Editing a minibinder against methionine sulfoxide reductase

The starting design is an 89-residue helical minibinder that lays its first helix and the following loop against peptide-methionine (R)-S-oxide reductase from Spirochaetota. Every structure and binding verdict here comes from computation rather than experiment.

Target sequence: MLSENEWKERLTPFQYYILREKGTERAFTGKYDKFYEEGIYYSAATGQPLFNSKAKFNSGTGWPSFYEPISSNAVILKEDNSLFMRRVEVLDSSSGSHLGHVFDDGPPPTGLRYCINSASLIFVPEGEEPPPIVKEYLRKYRK

Starting design: MSEEEKKEFEKKKKMLEEQIKLLEDGEFGARGSPKEYEKAMIAGLEVAKKDPELKKKLEKALKEAMELYPDKKTRMRKVLDNVYKKLNQ

This is the structural model for those sequences.
């Protein structure tokens, strides 16, 4: 696993803030908030596939929202009891990097809302060649 | 106030201050479902009502957050409106 200094070299400062320091981007500022192109969202930290555009929906909250991950193994869910609320943090399974939180106020079929920071994601349009980080992940951890 | 009551009040005060910071930073809705967030904010209102400076800060933060959700029919805005109303009851 990369050291935090290696993460800082790999990531932009804002990506590091989100992914490693568990930051949250400001509402309505993320590039994928009002974004509905077809394709796959990958971890900006590792290139791991995380969400399919088919699961993306308009939550009206100001953050990209998905009703499910691309596979059950794509994310790790971790209890977070800060802010006198019971919450569930969503991490990418490949590096434990912070993506956001999941809530039970989402739409069918799951009833879930994965509320995800745009800065934690790389989008690749359907049919387009993925960037090197994604290619390297798929080659190394291929299924 | 007993020592136990003082400790509980300070815990609620710290939690409310964190909630206010989320409102100020535009993170409302990313850190809680609207329903859970509403419940948490209402639970903290007793602290705000006993601390005029904290009450003023919360009112300001709520009003600024409402500007992010101008449509009064949205679930996000309804939470903000209800918390604001109860703060002033």
């Amino acid at each position: 696993m990369l050291s935090e200094n290696e993460w800082k070299e790999r990531l932009t400062p804002f990506q590091y803030y989100i992914l490693r320091e568990k930051g949250t981007e400001r509402a309505f500022t993320g590039k994928y908030d009002k974004f509905y192109e077809e394709g796959i969202y990958y971890s900006a930290a590792t290139g791991q596939p995380l969400f399919n555009s088919k699961a993306k929906f308009n939550s009206g909250t100001g953050w990209p929202s998905f009703y499910e991950p691309i596979s059950s193994n794509a994310v790790i869910l971790k209890e977070d009891n800060s802010l006198f609320m019971r919450r569930v943090e969503v991490l990418d399974s490949s590096s434990g990097s912070h993506l956001g939180h999941v809530f039970d106020d989402g739409p069918p079929p799951t009833g879930l809302r994965y509320c995800i920071n745009s800065a934690s994601l790389i989008f690749v349009p359907e049919g387009e060649e993925p960037p090197p980080i994604v290619k390297e992940y798929l080659r190394k951890y291929r299924k | 106030m007993s020592e136990e009551e003082k400790k509980e009040f300070e815990k609620k005060k710290k939690m409310l201050e964190e909630q206010i910071k989320l409102l100020e930073d535009g993170e409302f809705g990313a850190r809680g479902s609207p329903k859970e967030y509403e419940k948490a904010m209402i639970a903290g209102l007793e602290v705000a009502k006993k601390d005029p400076e904290l009450k003023k800060k919360l009112e300001k933060a709520l009003k600024e957050a409402m500007e992010l959700y101008p449509d009064k029919k949205t679930r996000m805005r309804k939470v903000l409106d209800n918390v604001y109303k109860k703060l002033n009851q």

The binder's first helix meets target Leu83 and Phe84, and the loop sets binder Ala30 against target Trp63. The second helix rests on target Phe84 and Met85, while later residues reach target Phe28, Thr61 and Asp105.

Binder Glu18 lies against target Leu83, loop residue Ser33 grazes target Phe103, Asp105 and Arg113, and binder Met41 makes no steady contact. Is p.Glu18Gln/p.Ser33Asp/p.Met41Val a better, worse or equivalent binder? It is predicted to be far worse. No reliable pose emerges. Repulsion between binder Asp33 and target Asp105 is possible, but no single edit can be blamed.

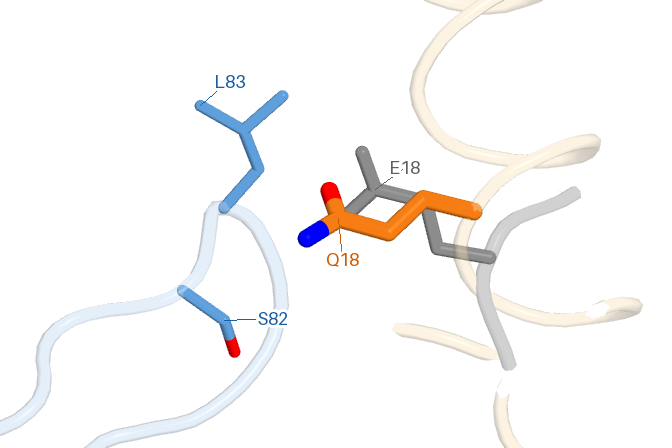
The edit p.Glu18Gln beside target Ser82 and Leu83, with the old side chain gray, the new one orange and target residues blue. Here and below, any dashes link polar atoms that lie close in one sampled model; the text follows the consensus of the predictions, so the two can differ.

Does p.Ala30Leu, enlarging the loop residue that touches target Trp63, reduce binding? Yes, predicted binding falls sharply. The binder cannot be placed with confidence, which suggests there is little room beyond a methyl group.

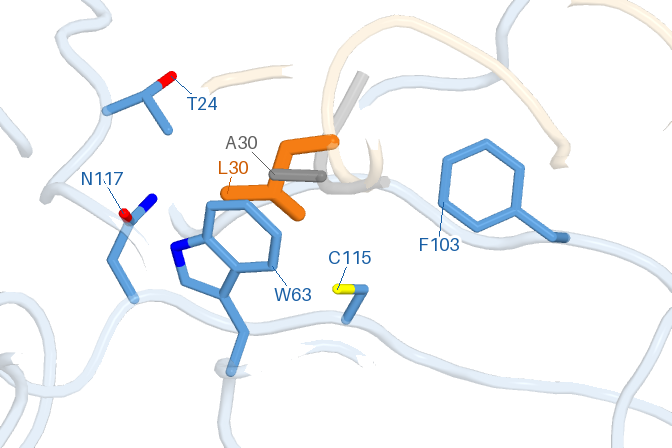
The edit p.Ala30Leu among target Trp63, Phe103 and Cys115.

Binder Gly32, in the same loop, only brushes target Met85, Arg87, Phe103 and Arg113. True or false: p.Gly32Tyr binds less well than the start? False; it is predicted to bind far better and becomes the best design so far. The tyrosine hydrogen-bonds to target Ser82 and covers Met85 and Arg87, probably outweighing contacts lost by binder Leu22 and Arg31.

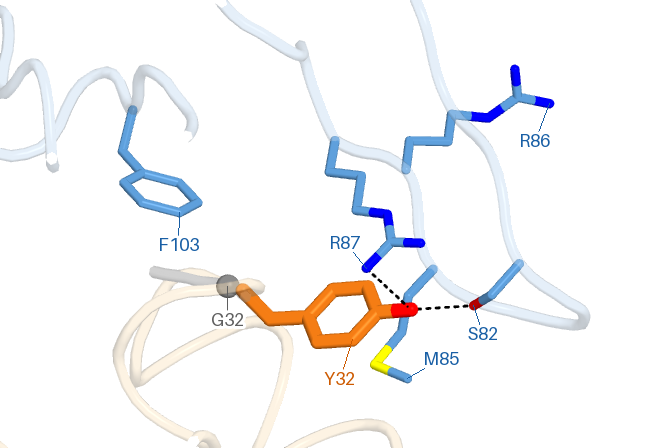
The edit p.Gly32Tyr near target Ser82, Met85 and Arg87.

With that tyrosine in place, first-helix Lys14 and Gln19 graze target Leu83 and Met85, respectively. Is p.Lys14Arg/p.Gln19Arg/p.Tyr32Asn better, worse or equivalent? Worse, by prediction. Binder Arg19 bonds to the backbone of target Leu83, but binder Arg14 finds no steady partner. Binder Asn32 keeps only target Met85, so losing the ring's other contacts may contribute.

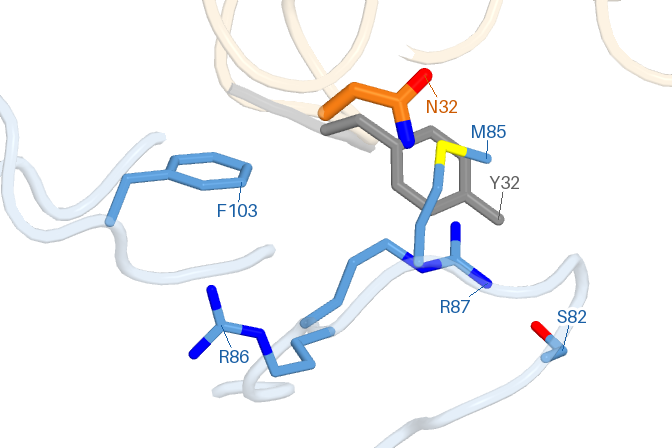
The edit p.Tyr32Asn near target Ser82, Met85 and Arg87.

Binder Arg31 hydrogen-bonds to target Thr24 but sits near the likewise positive Arg87. Binder Tyr32 still covers target Met85, which second-helix Tyr37 skims. Does p.Arg31His/p.Tyr32Gly/p.Tyr37Leu reduce binding? No, predicted binding increases, and all three edits carry forward. Binder His31 touches target Leu83 and hydrogen-bonds to Arg87, while binder Leu37 meets target Phe84. Relief of charge repulsion may help offset the return to glycine, though the edits are not tested separately.

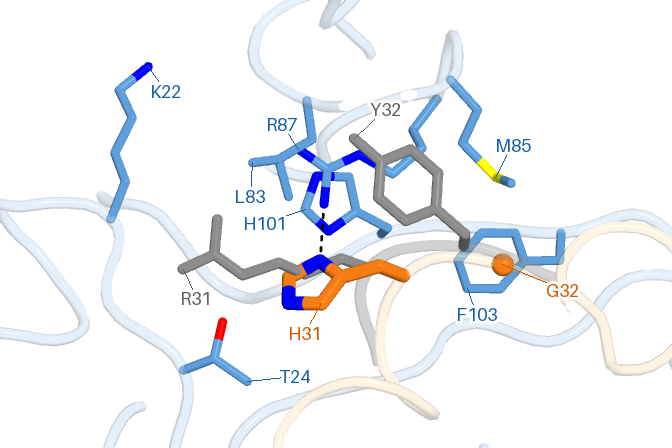
The edits p.Arg31His/p.Tyr32Gly among target Thr24, Leu83, Met85 and Arg87.

Binder Gly29 grazes target Trp63, binder Ser33 touches target Asp105, and second-helix Ala40 touches target Phe84. True or false: p.Gly29Ile/p.Ser33Glu/p.Ala40Ile binds less well than the best design so far? True, far less well in the prediction. No dependable pose remains, perhaps through crowding or an acid placed beside target Asp105.

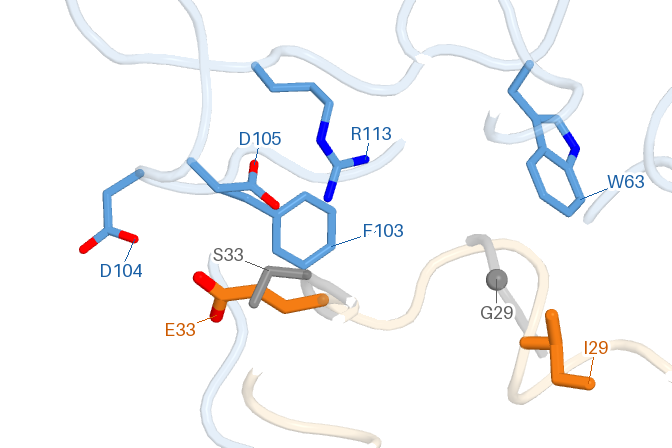
The edits p.Gly29Ile/p.Ser33Glu near target Trp63, Asp105 and Arg113.

In the binder's loop, Glu27 rests on target Thr24. Is the charge reversal p.Glu27Arg better, worse or equivalent? It is predicted to be about equivalent, so glutamate stays. Arginine adds a hydrogen bond to the backbone of target Thr24 but lies against the target's positive Arg26, and the effects may cancel.

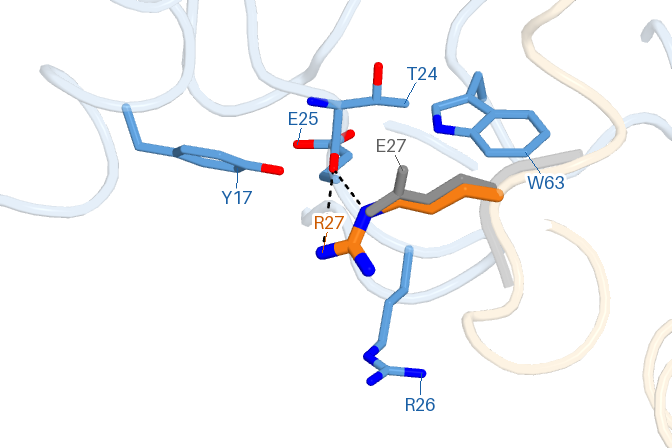
The edit p.Glu27Arg beside target Thr24 and Arg26.

Does p.Glu27Asp/p.Leu68Ala reduce binding, given that it shortens both the glutamate on target Thr24 and a third-helix leucine on target Phe28? Yes, computed binding drops greatly. The pose becomes uncertain. Either side chain may have lost its reach, and this round cannot separate them.

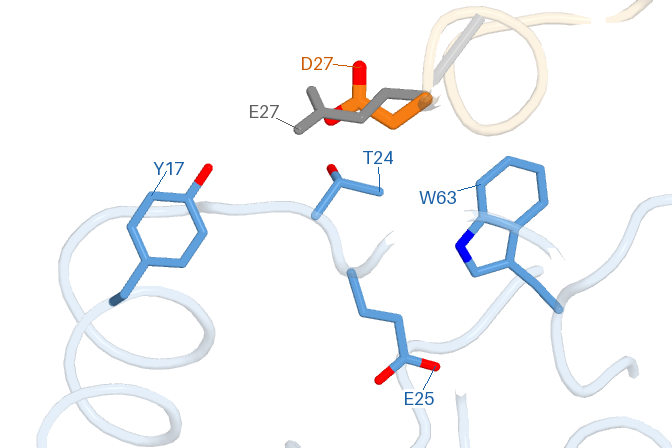
The edit p.Glu27Asp near target Tyr17, Thr24 and Trp63.

Binder Glu18 now only skims target Leu83 and Phe84, while binder Glu27 remains on target Thr24. True or false: p.Glu18Leu/p.Glu27Arg binds less well? True, predicted binding is weaker. The leucine fits against both hydrophobic residues and the arginine behaves as before. Since the arginine alone is neutral, the leucine is the likely cause, though its contacts do not explain why.

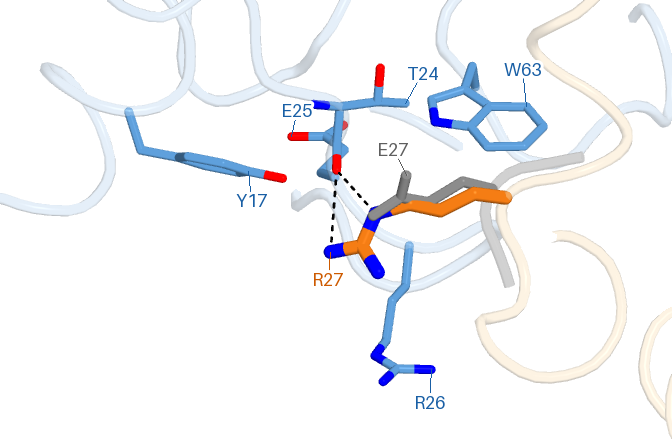
The edit p.Glu27Arg near target Thr24, Glu25 and Arg26.

Binder Glu27 touches target Thr24, and binder Phe28 and Ala40 both touch target Phe84. Is p.Glu27Gly/p.Phe28Tyr/p.Ala40Gln better, worse or equivalent? Far worse, as modelled. Binder Gln40 bonds to the backbone of target Phe84, but the new glycine and tyrosine hardly reach the target. Lost loop packing plausibly outweighs that bond.

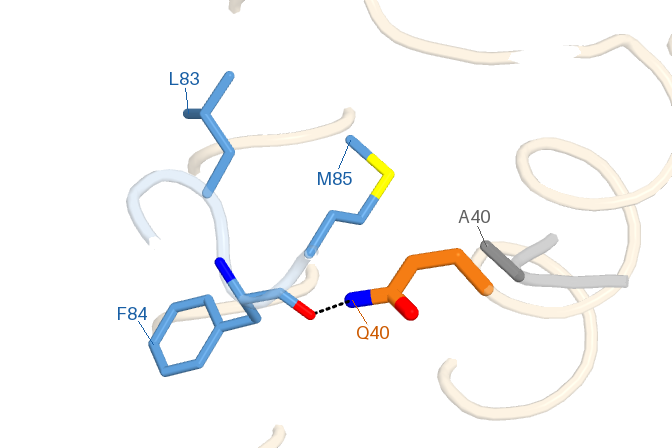
The edit p.Ala40Gln beside target Leu83, Phe84 and Met85.

First-helix Gln19 now leans on target Phe84. Does p.Gln19His reduce binding? No, it increases predicted binding and is kept. The histidine settles on target Leu83, and binder Lys11, Lys14 and Glu18 gain contact with target Phe84. A closer fit of the first helix seems to repay some packing lost by the second.

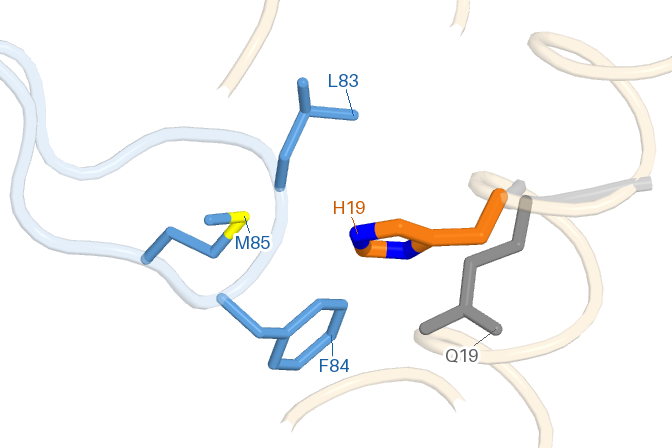
The edit p.Gln19His beside target Leu83, Phe84 and Met85.

Binder Leu37 now rests on target Met85. True or false: p.Leu37Met binds less well than the best design so far? True, according to the prediction. Methionine touches the same partner, so the contacts offer no explanation, although its more flexible chain may cost more to hold still.

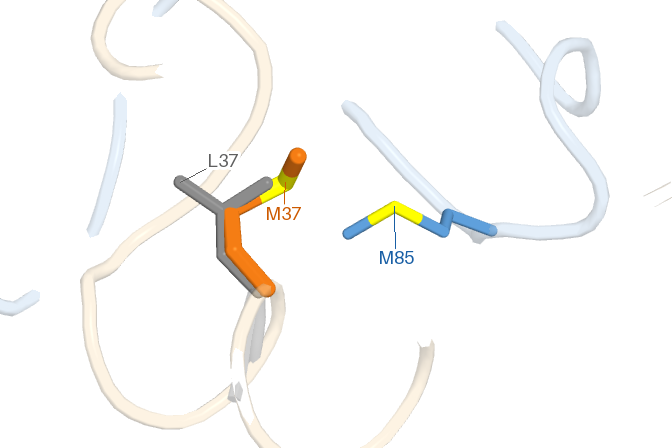
The edit p.Leu37Met beside target Met85.

At the end of the binder's first helix, Asp25 hydrogen-bonds through its backbone to target Arg26. Is p.Asp25Asn better, worse or equivalent? It is computed to be about equivalent and is not kept. The bond persists, as expected when the side chain takes no part in it.

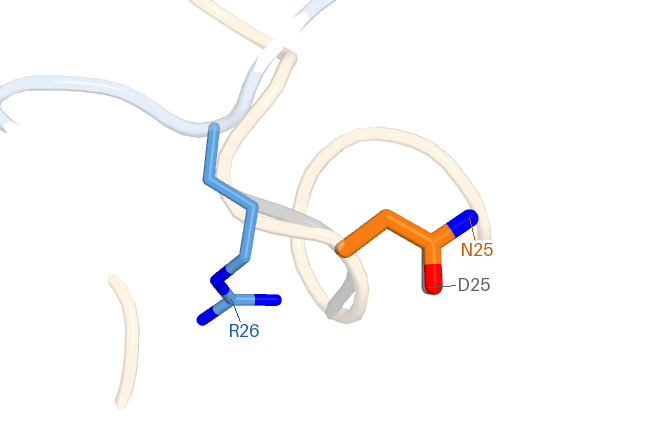
The edit p.Asp25Asn beside target Arg26.

Does p.Glu27Asp alone, trimming the side chain on target Thr24, reduce binding? Yes, predicted binding falls steeply. Aspartate still touches that threonine, but binder His31 loses its hydrogen bond to it, and binder Gly32 loses its backbone bond to target Arg113. The shorter chain seems to disturb the loop, which could also account for its earlier result alongside p.Leu68Ala.

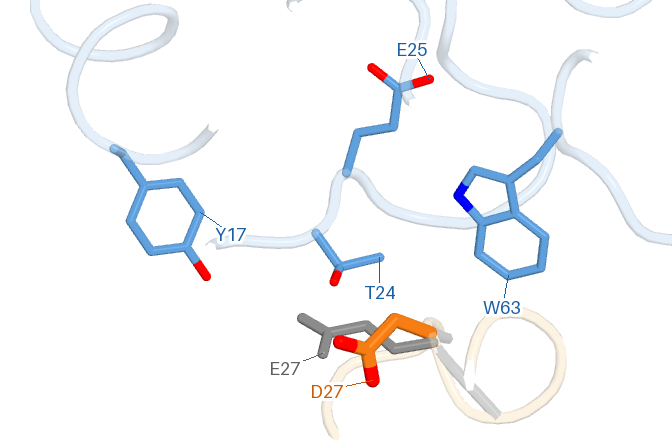
The edit p.Glu27Asp among target Tyr17, Thr24, Glu25 and Trp63.

Binder Pro34 begins the second helix and brushes target Asp105 and Arg113, while binder Asp25 bonds to target Arg26. True or false: p.Asp25Asn/p.Pro34Leu binds less well? False; it is predicted to bind better, and both edits stay. The backbone of binder Leu34 bonds to target Asp105, and binder Gly29 and His31 gain backbone bonds to target Arg113 and Arg87, respectively. Since p.Asp25Asn alone is neutral, the gain probably comes from replacing proline, which has no backbone NH to donate.

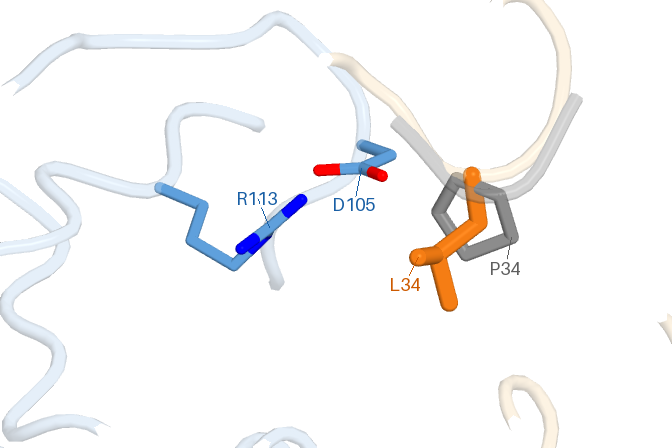
The edit p.Pro34Leu beside target Asp105 and Arg113.

Binder Glu18 touches target Leu83 and Phe84, while binder Glu27 and Ala30 touch target Thr24 and Trp63, respectively. Is p.Glu18Ala/p.Glu27Leu/p.Ala30Lys better, worse or equivalent? Far worse, by prediction. The pose shifts, the first helix loses much of its packing, and the lysine leaves target Trp63, though the leucine keeps target Thr24. Crowding at binder position 30 would fit the earlier p.Ala30Leu result, but all three edits may contribute.

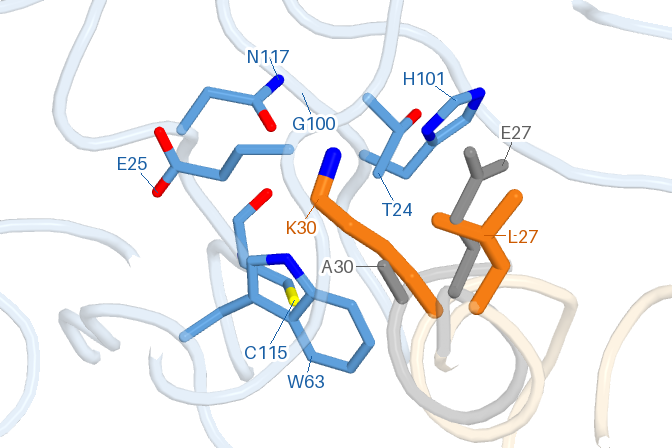
The edits p.Glu27Leu/p.Ala30Lys near target Thr24, Trp63 and His101.

Binder Tyr69, in a later loop, lies against target Phe28 and Thr61 and bonds to the latter's backbone. Does p.Tyr69Gln reduce binding? Yes, modelled binding weakens. Glutamine keeps target Phe28 and bonds to the backbone of Gly60 instead, suggesting that the tyrosine's hold on target Thr61 matters.

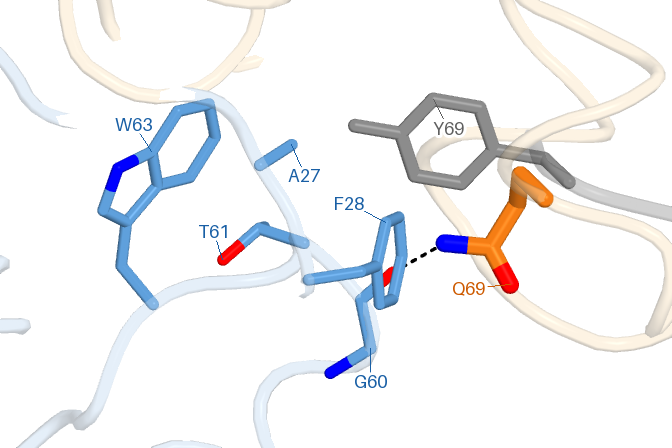
The edit p.Tyr69Gln near target Phe28, Gly60 and Thr61.

The best design overall carries p.Gln19His/p.Asp25Asn/p.Arg31His/p.Pro34Leu/p.Tyr37Leu. It is predicted to bind far better than the start, with a confidently modelled interface.

Final design: MSEEEKKEFEKKKKMLEEHIKLLENGEFGAHGSLKELEKAMIAGLEVAKKDPELKKKLEKALKEAMELYPDKKTRMRKVLDNVYKKLNQ

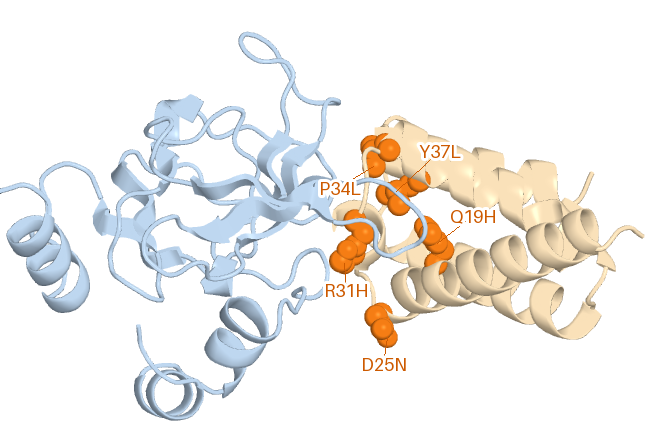
The final complex, with the target pale blue, the binder pale orange and side chains that differ from the start as orange spheres.

The predictions favor a binder whose first helix fits around target Leu83 and Phe84, with histidine at binder position 19 and glutamate kept at 18. They prefer leucine to methionine at binder position 37, against target Met85, and tyrosine to glutamine at binder position 69, against target Phe28 and Thr61.

In the binder's loop, they favor a long side chain at 27 (glutamate or arginine), a small alanine at 30, and a backbone free to donate a hydrogen bond just beyond, at 34. Histidine at 31 appears to suit target Arg87, though it arrives with other edits. Binder position 32 accepts tyrosine or glycine, depending on its neighbors. The predictions argue against shortening binder residue 27 or enlarging 30 and, less certainly, against bulk at 29 or 40 and an acid at 33, beside target Asp105.